Biochemist: The target is a DUF4404 family protein from an Anaerolineales bacterium: MNNQEIDQLLEKLKNEIEGIQPDDEKGQALLRELLADIRELLERAESKQAPASMLGRLQASIDHFEVTHPELTAALSSLSAILSNAGI

The starting binder is: DDEAVEALEEEREELEAMYQRLKEVLERLEERREESGDEADRERISRLIKLVKFFMVLAQILIQLVERMIEREAERERRRRRRRRRRRRRQ

Co-folded model of the target and the binder:
């Protein structure tokens, strides 16, 4: 997958955020900030430390959506544990 | 070095596991939506499907970025090894 394809996916995701959780402005802000971090990482290409800060925002997003959608808790909690154990 | 590549490979494996787990959740949500006869419940499940799909695409992007980091770190290791071999041959 090339940079143009990744950038198109990021733009598609950005445009879908309001539709995913229209009444959850905090969730929308977390997802927007996460996509901005990923786009910055894609453009810089040289940083090894951006994954740690980006994975931290991913974890915060997962934590938020576990609270707002407890029916997903088992799946998302498992993923959070995996990321935490890998040093994410 | 080797520790950096191994750490990135572990992150890649964890992200792939995340993607697969989300895919299983997506498949179950799609089945539940197909079976639901209540419009409000179908709409709630549709929102969950969109959220799960969002995280699945996100995981795919993160896997691509981590793979690029692995390739760059492996190339840096190959350059370091070539420099060491040239120094040994020259004394």
């Amino acid at each position: 997958m090339n940079n143009q394809e990744i950038d198109q996916l990021l733009e598609k995701l950005k445009n879908e955020i309001e539709g995913i959780q229209p009444d959850d402005e905090k969730g929308q802000a977390l997802l927007r900030e996460l996509l901005a971090d990923i786009r910055e990482l894609l453009e810089r290409a040289e940083s090894k430390q951006a994954p740690a800060s980006m994975l931290g925002r991913l974890q915060a997003s997962i934590d938020h959506f576990e609270v707002t959608h407890p029916e997903l808790t088992a799946a998302l909690s498992s993923l959070s544990a995996i990321l935490s154990n890998a040093g994410i | 070095d080797d520790e950096a590549v191994e750490a990135l490979e572990e992150e890649r494996e964890e992200l792939e596991a995340m993607y697969q787990r989300l895919k299983e959740v997506l498949e179950r949500l799609e089945e539940r939506r197909e079976e639901s006869g209540d419009e409000a419940d179908r709409e709630r499940i549709s929102r969950l499907i969109k959220l799960v799909k969002f995280f699945m695409v996100l995981a795919q992007i993160l896997i691509q970025l981590v793979e690029r980091m692995i390739e760059r770190e492996a190339e840096r290791e190959r350059r370091r090894r070539r420099r060491r071999r040239r120094r040994r041959r020259r004394q």

Structural biologist: All structures and binding outcomes here are computed predictions, not measurements.

Biochemist: Do the binder substitutions L22->F, F54->I and M69->F leave affinity intact?

Structural biologist: No, predicted affinity drops. F22 gains packing on target L76 and L79, but the smaller I54 gives up target L13 and L35 while picking up E16, and F69 trades target P51 for S47 and K48. No single substitution can be blamed, and the starting design remains the incumbent.

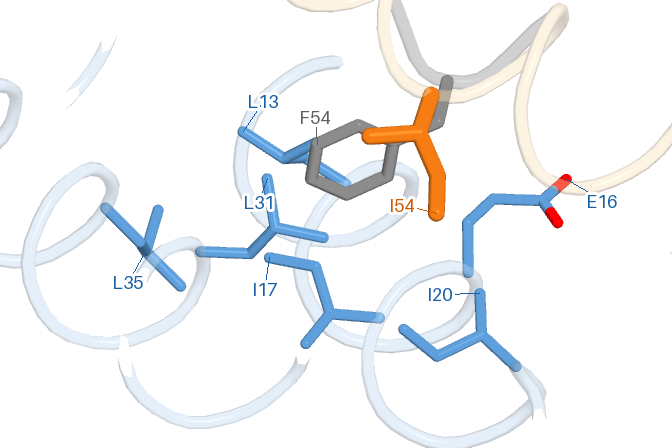
F54->I near target L13, I20 and L35, with the old side chain gray, the new one orange and target residues blue. Each close-up shows one of several predicted models, with close polar atoms joined by dashes; a bond that most other predictions lack is treated as absent in the text.

Biochemist: Sort K50->R with I61->L: stronger binder, weaker binder, or no change?

Structural biologist: Weaker, as modelled. R50 adds a hydrogen bond to the target's G19 backbone, and L61 keeps target I6, L9 and L10. Binder R68 loses its bond to target M1, but the contacts don't clearly explain the decline.

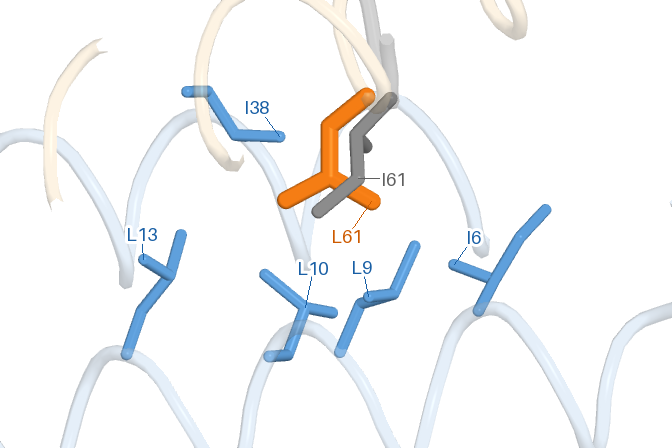
I61->L beside target I6, L9 and L10.

Biochemist: Do L22->Q, K50->R and R68->Q improve recognition of the target?

Structural biologist: Yes, predicted recognition improves, making this the incumbent. Q22 and R50 replace side chains that hardly reach the target, and they hydrogen-bond to its backbone at A75 and G19, respectively. Q68 keeps the bond to target N3 and exchanges M1 for K48. A likely repulsion between binder R76 and target K48 also disappears.

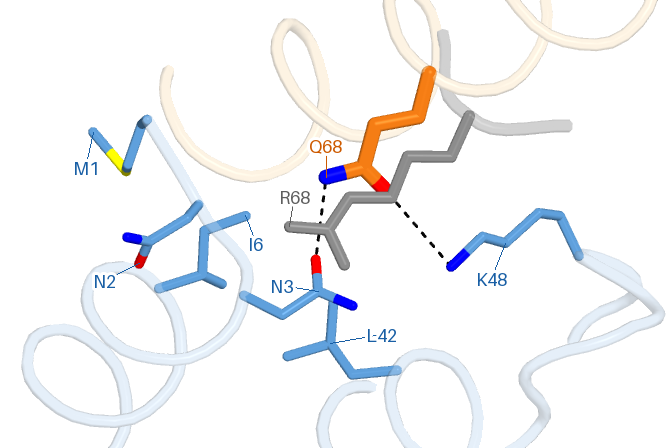
R68->Q among target M1, N3 and K48.

Biochemist: Does affinity survive E14->R, M18->F, R50->K and F54->A?

Structural biologist: No, predicted affinity plummets, and no reliable pose emerges. The incumbent's F54 lies against target L13, I17, I20, L31 and L35. Alanine's lone methyl probably leaves that hydrophobic patch unfilled, though the other substitutions may contribute.

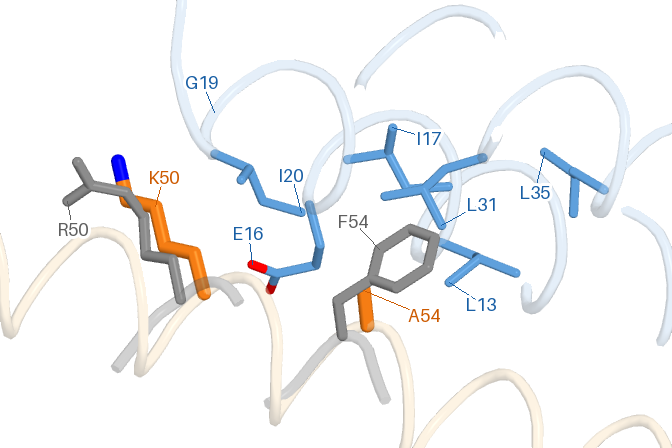
F54->A and R50->K near target I17, G19, I20 and L31.

Biochemist: Stronger, weaker or unchanged with L8->H, I61->A, Q64->M and R72->L?

Structural biologist: Weaker, by prediction. H8 lets go of target A86, A61 no longer reaches target L9 and L10, and L72 cannot keep arginine's hydrogen bond to the target's E46 backbone. M64 spreads over target M1, N2, N3 and I6, apparently without making up the difference.

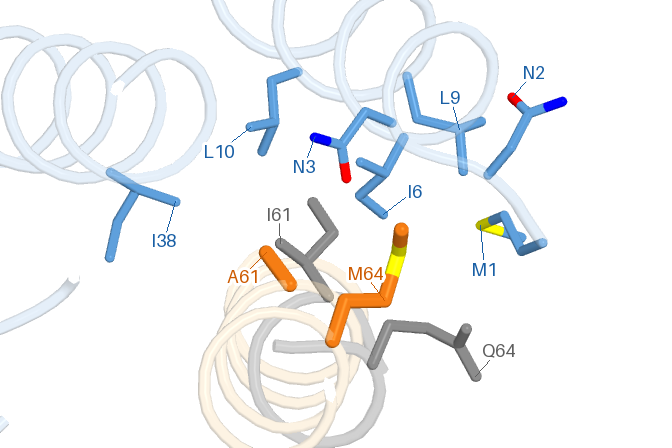
I61->A and Q64->M near target M1, I6, L9 and L10.

Biochemist: Is recognition better with L15->Q, R50->Y, L51->F and L58->S?

Structural biologist: No, it is predicted to be far worse, with no dependable placement. In the incumbent, binder L15 covers target I82, binder L51 meets target I20, F65 and L72, and binder L58 meets target I38. Making two of these leucines polar plausibly undermines that packing.

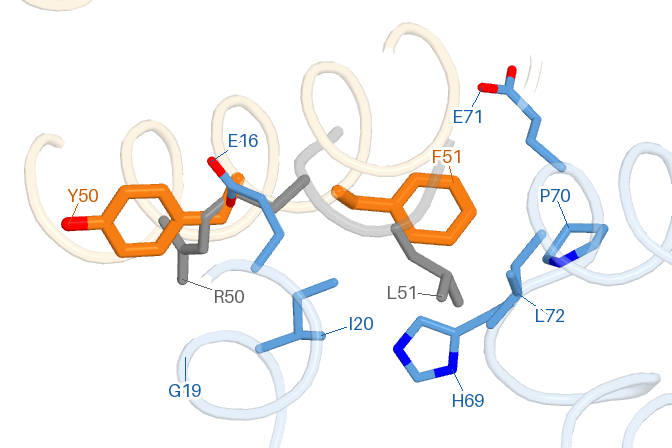
L51->F and R50->Y near target G19, I20, H69 and L72.

Biochemist: Do M18->N, F54->I, F55->W and V57->L leave affinity where it is?

Structural biologist: No, predicted affinity actually increases, and all four carry forward. Where F55 touches target L31, F65 and L76, the larger W55 spans target L58, S61, I62, F65, L76 and L79. N18 adds hydrogen bonds to target S78 and the A75 backbone. I54 retains most of phenylalanine's partners, and L57 rests on target K12 and L13. Better filling by tryptophan is an attractive explanation, but this step doesn't isolate it.

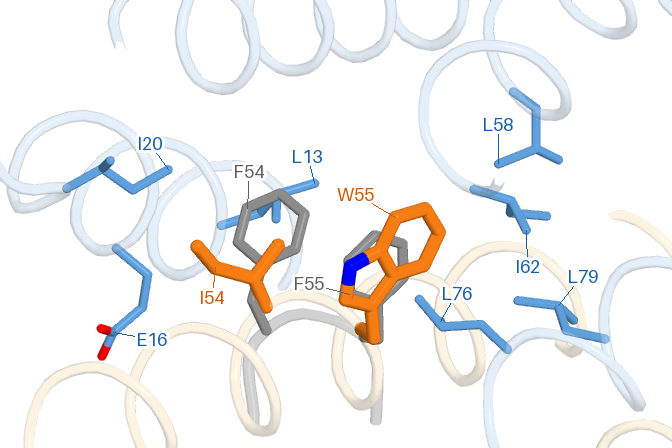
F54->I and F55->W among target L13, I20, L58, I62 and L79.

Biochemist: Which bin fits L48->M, L57->K and I61->V: stronger, weaker or no change?

Structural biologist: Much weaker in the prediction, which yields no trustworthy pose. Binder L57 sits against target K12 and L13, so lysine could bring like charges together. Valine may also thin the packing of binder I61 on target L9, L10, L13 and I38.

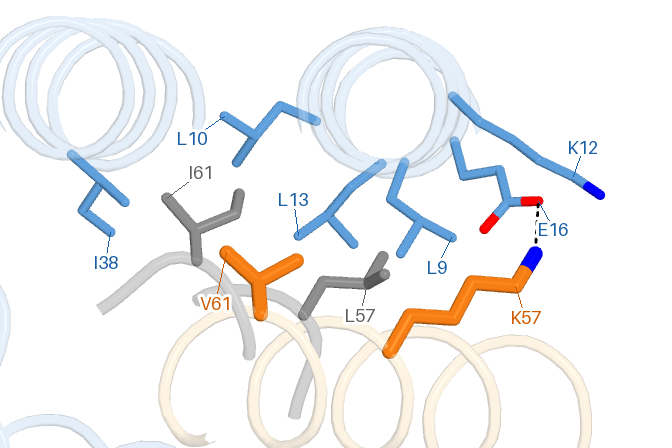
I61->V and L57->K near target L9, K12, L13 and I38.

Biochemist: Do L15->I, L51->S and L58->F confer better recognition?

Structural biologist: No, modelled recognition worsens and the pose shifts. Small, polar S51 loses target I20, F65 and L72, while I15 moves from target I82 to S78. F58 finds new partners, including target L72 and L76, but these may reflect the shift more than a better fit.

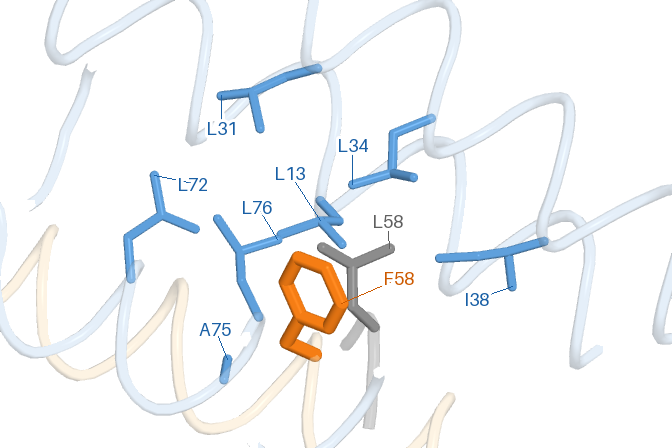
Binder L58->F among target L13, L34, I38, L72 and L76.

Biochemist: Is affinity preserved with E11->R, R50->N, I54->Q and M69->F?

Structural biologist: No, computed affinity falls steeply, without a credible pose. The incumbent's R50 forms a salt bridge with target E16 and bonds to the E16 and G19 backbones. Asparagine is shorter and uncharged, and glutamine probably suits the hydrophobic patch under binder I54 poorly.

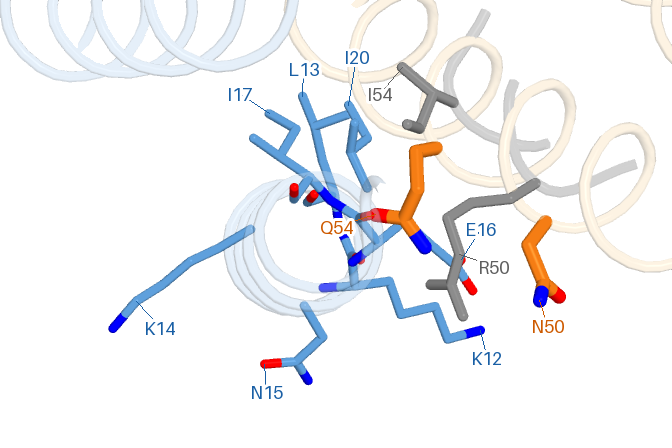
I54->Q and R50->N overlaid on the incumbent's pose, near target L13, E16 and I20.

Biochemist: Would you class I54->V with L57->M as stronger, weaker or unchanged?

Structural biologist: The expectation is a weaker binder. Valine, just one carbon smaller, keeps target L13 and E16 but loses I17, I20 and L31. M57 adds target L9 and E16, so lost packing at binder position 54 seems the likelier cause.

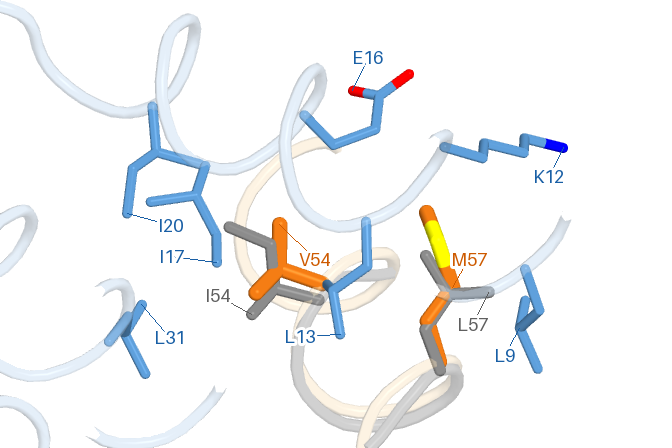
I54->V and L57->M near target L13, I17, I20 and L31.

Biochemist: Does recognition benefit from Q22->F and M69->F?

Structural biologist: Yes, predicted recognition improves, giving a new incumbent. F22 extends from target A75 onto L76, and F69 keeps target I88 while adding S47, K48 and Q49. Both phenylalanines also appear in the unsuccessful first step, so their value may depend on the surrounding residues.

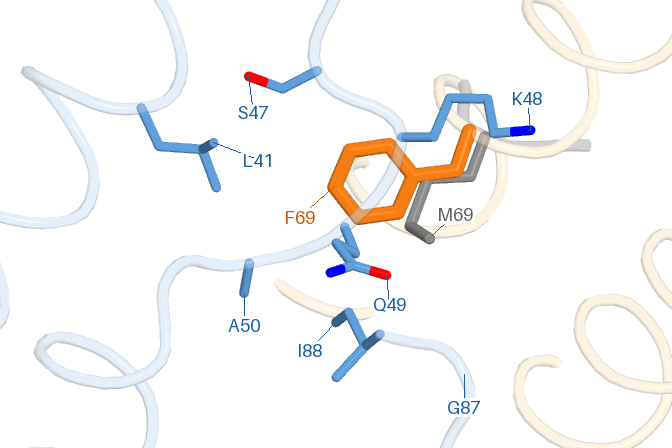
M69->F beside target S47, K48, Q49 and I88.

Biochemist: Does affinity stay the same with L8->K, R21->Q, K53->R and Q64->A?

Structural biologist: No, it is predicted to rise, and these are kept. K8 donates hydrogen bonds to the target backbone at A86 and I88, which leucine's side chain cannot do. Q21 turns a packing contact with target S78 into a hydrogen bond and also meets A75. A64 keeps target I6 and adds M1, while R53, like the lysine it replaces, only grazes target E16.

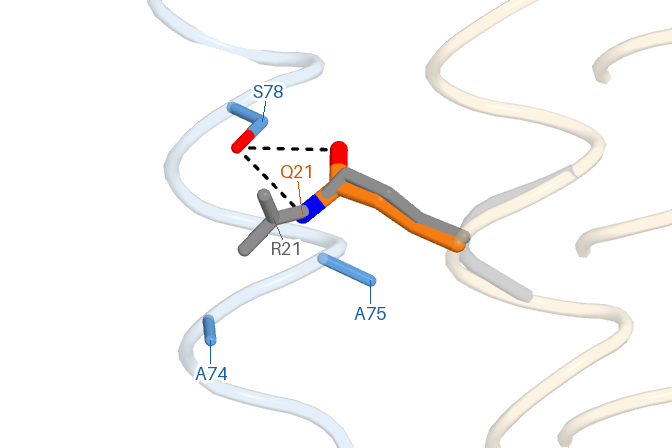
R21->Q beside target A74, A75 and S78.

Biochemist: Stronger, weaker or no change for L15->V, R50->W, V52->W and Q60->F?

Structural biologist: Far weaker, as computed, with no convincing complex. Tryptophan cannot keep binder R50's salt bridge to target E16. The bulky W52 and F60 may also crowd target L72 and L9, where the smaller originals fit.

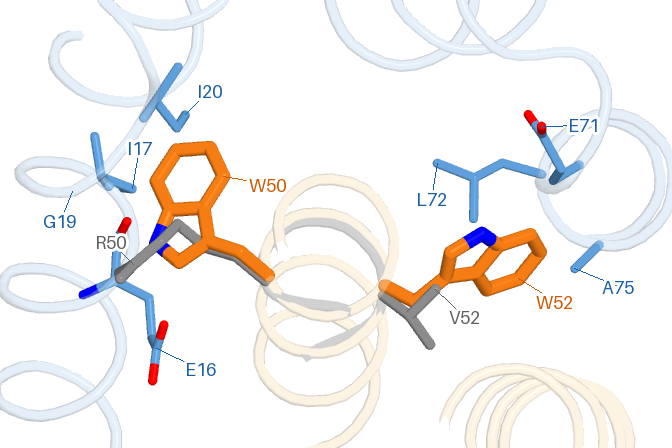
R50->W and V52->W overlaid on the incumbent's pose, near target E16, G19 and L72.

Biochemist: Do Q21->S, R50->K, W55->F and I61->L sharpen recognition?

Structural biologist: No, predicted recognition worsens greatly. F55 holds only target F65 and L76, and S21 loses the bond to target S78. K50 keeps the charge but scarcely reaches target E16 and G19, while L61 retains isoleucine's partners. These look like conservative substitutions, yet reach and shape seem to matter.

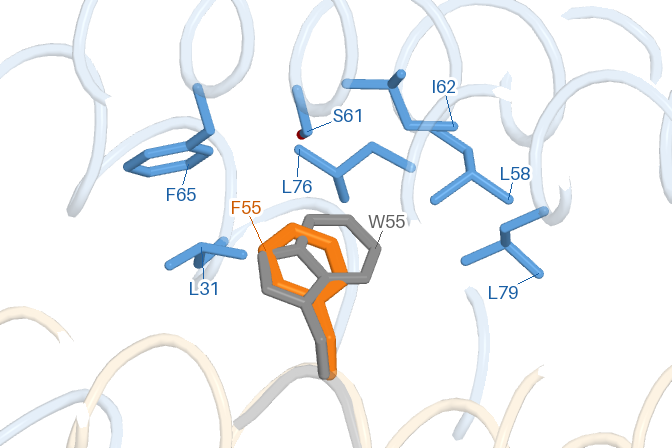
W55->F among target L58, I62, F65, L76 and L79.

Biochemist: Does affinity hold with E11->V, F22->Y, R50->E and I54->E?

Structural biologist: No, expected affinity drops sharply, and the binder's position becomes uncertain. Binder R50 and I54 both contact target E16 and I20. Glutamates there would probably repel that acidic residue and push charge into a hydrophobic patch.

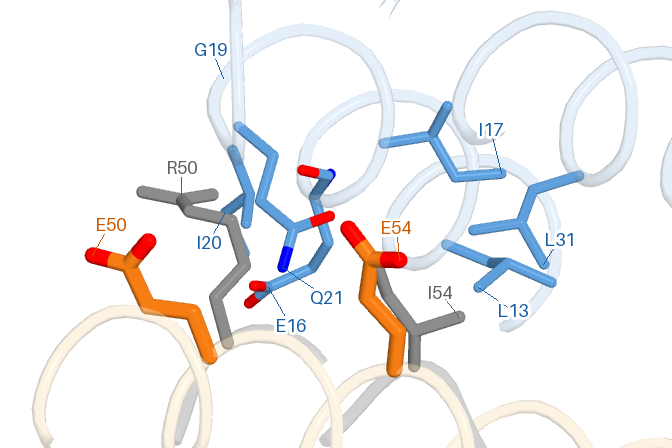
I54->E and R50->E near target E16, I17 and I20.

Biochemist: Sort L62->P with R72->D: stronger, weaker or unchanged?

Structural biologist: Weaker, the predictions say. Binder L62 nestles against target L58 and I88, whereas proline merely brushes target L83 and may distort the binder's second helix. D72 loses arginine's faint contact with target E46 and K48.

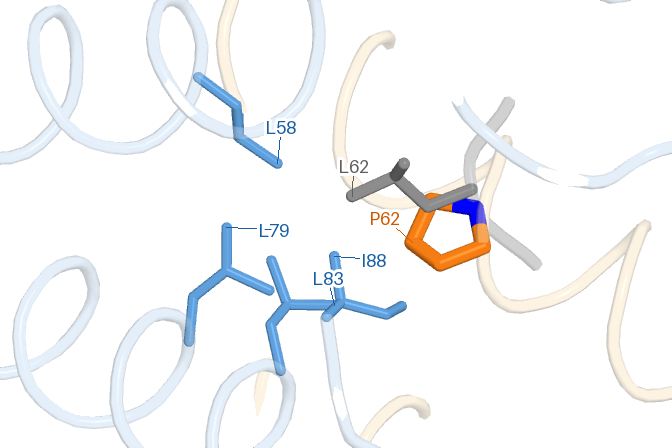
L62->P near target L58, L83 and I88.

Biochemist: Which design is best overall?

Structural biologist: The incumbent from the thirteenth step, predicted to bind far better than the start. It carries L8->K, M18->N, R21->Q, L22->F, K50->R, K53->R, F54->I, F55->W, V57->L, Q64->A, R68->Q and M69->F.

Its sequence is: DDEAVEAKEEEREELEANYQQFKEVLERLEERREESGDEADRERISRLIRLVRIWMLLAQILIALVEQFIEREAERERRRRRRRRRRRRRQ

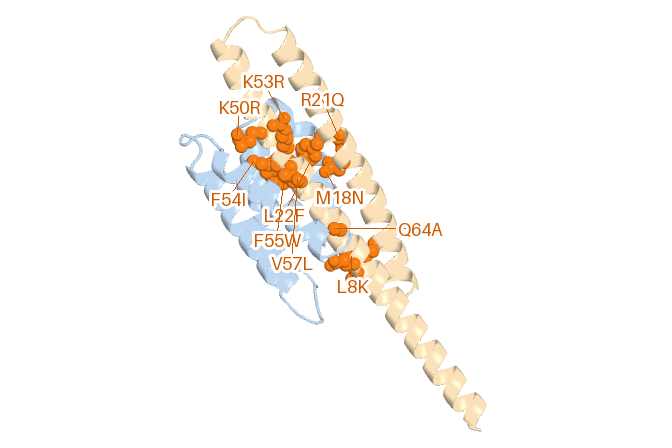
The final complex, with the target pale blue, the binder pale orange and side chains that differ from the start as orange spheres.

Biochemist: What does this target want from a binder?

Structural biologist: The predictions favor a hydrophobic face on the binder's second helix: L51, I54, W55, L57, L58, I61 and L62. Binder position 54 seems to need enough bulk to reach target I17, I20 and L31, and position 55 a ring broad enough to span target L58, I62, F65 and L79. On the binder's first helix, L15 and F22 extend the packing.

Around that core, they favor polar side chains with partners in reach: binder R50 for target E16 and G19, binder N18 and Q21 for target A75 and S78, and binder K8 for the target's C-terminal backbone. They disfavor small, polar or charged residues in the core, proline within the helix, and replacing binder R50. Since every step combines substitutions, these preferences at individual positions remain inferences.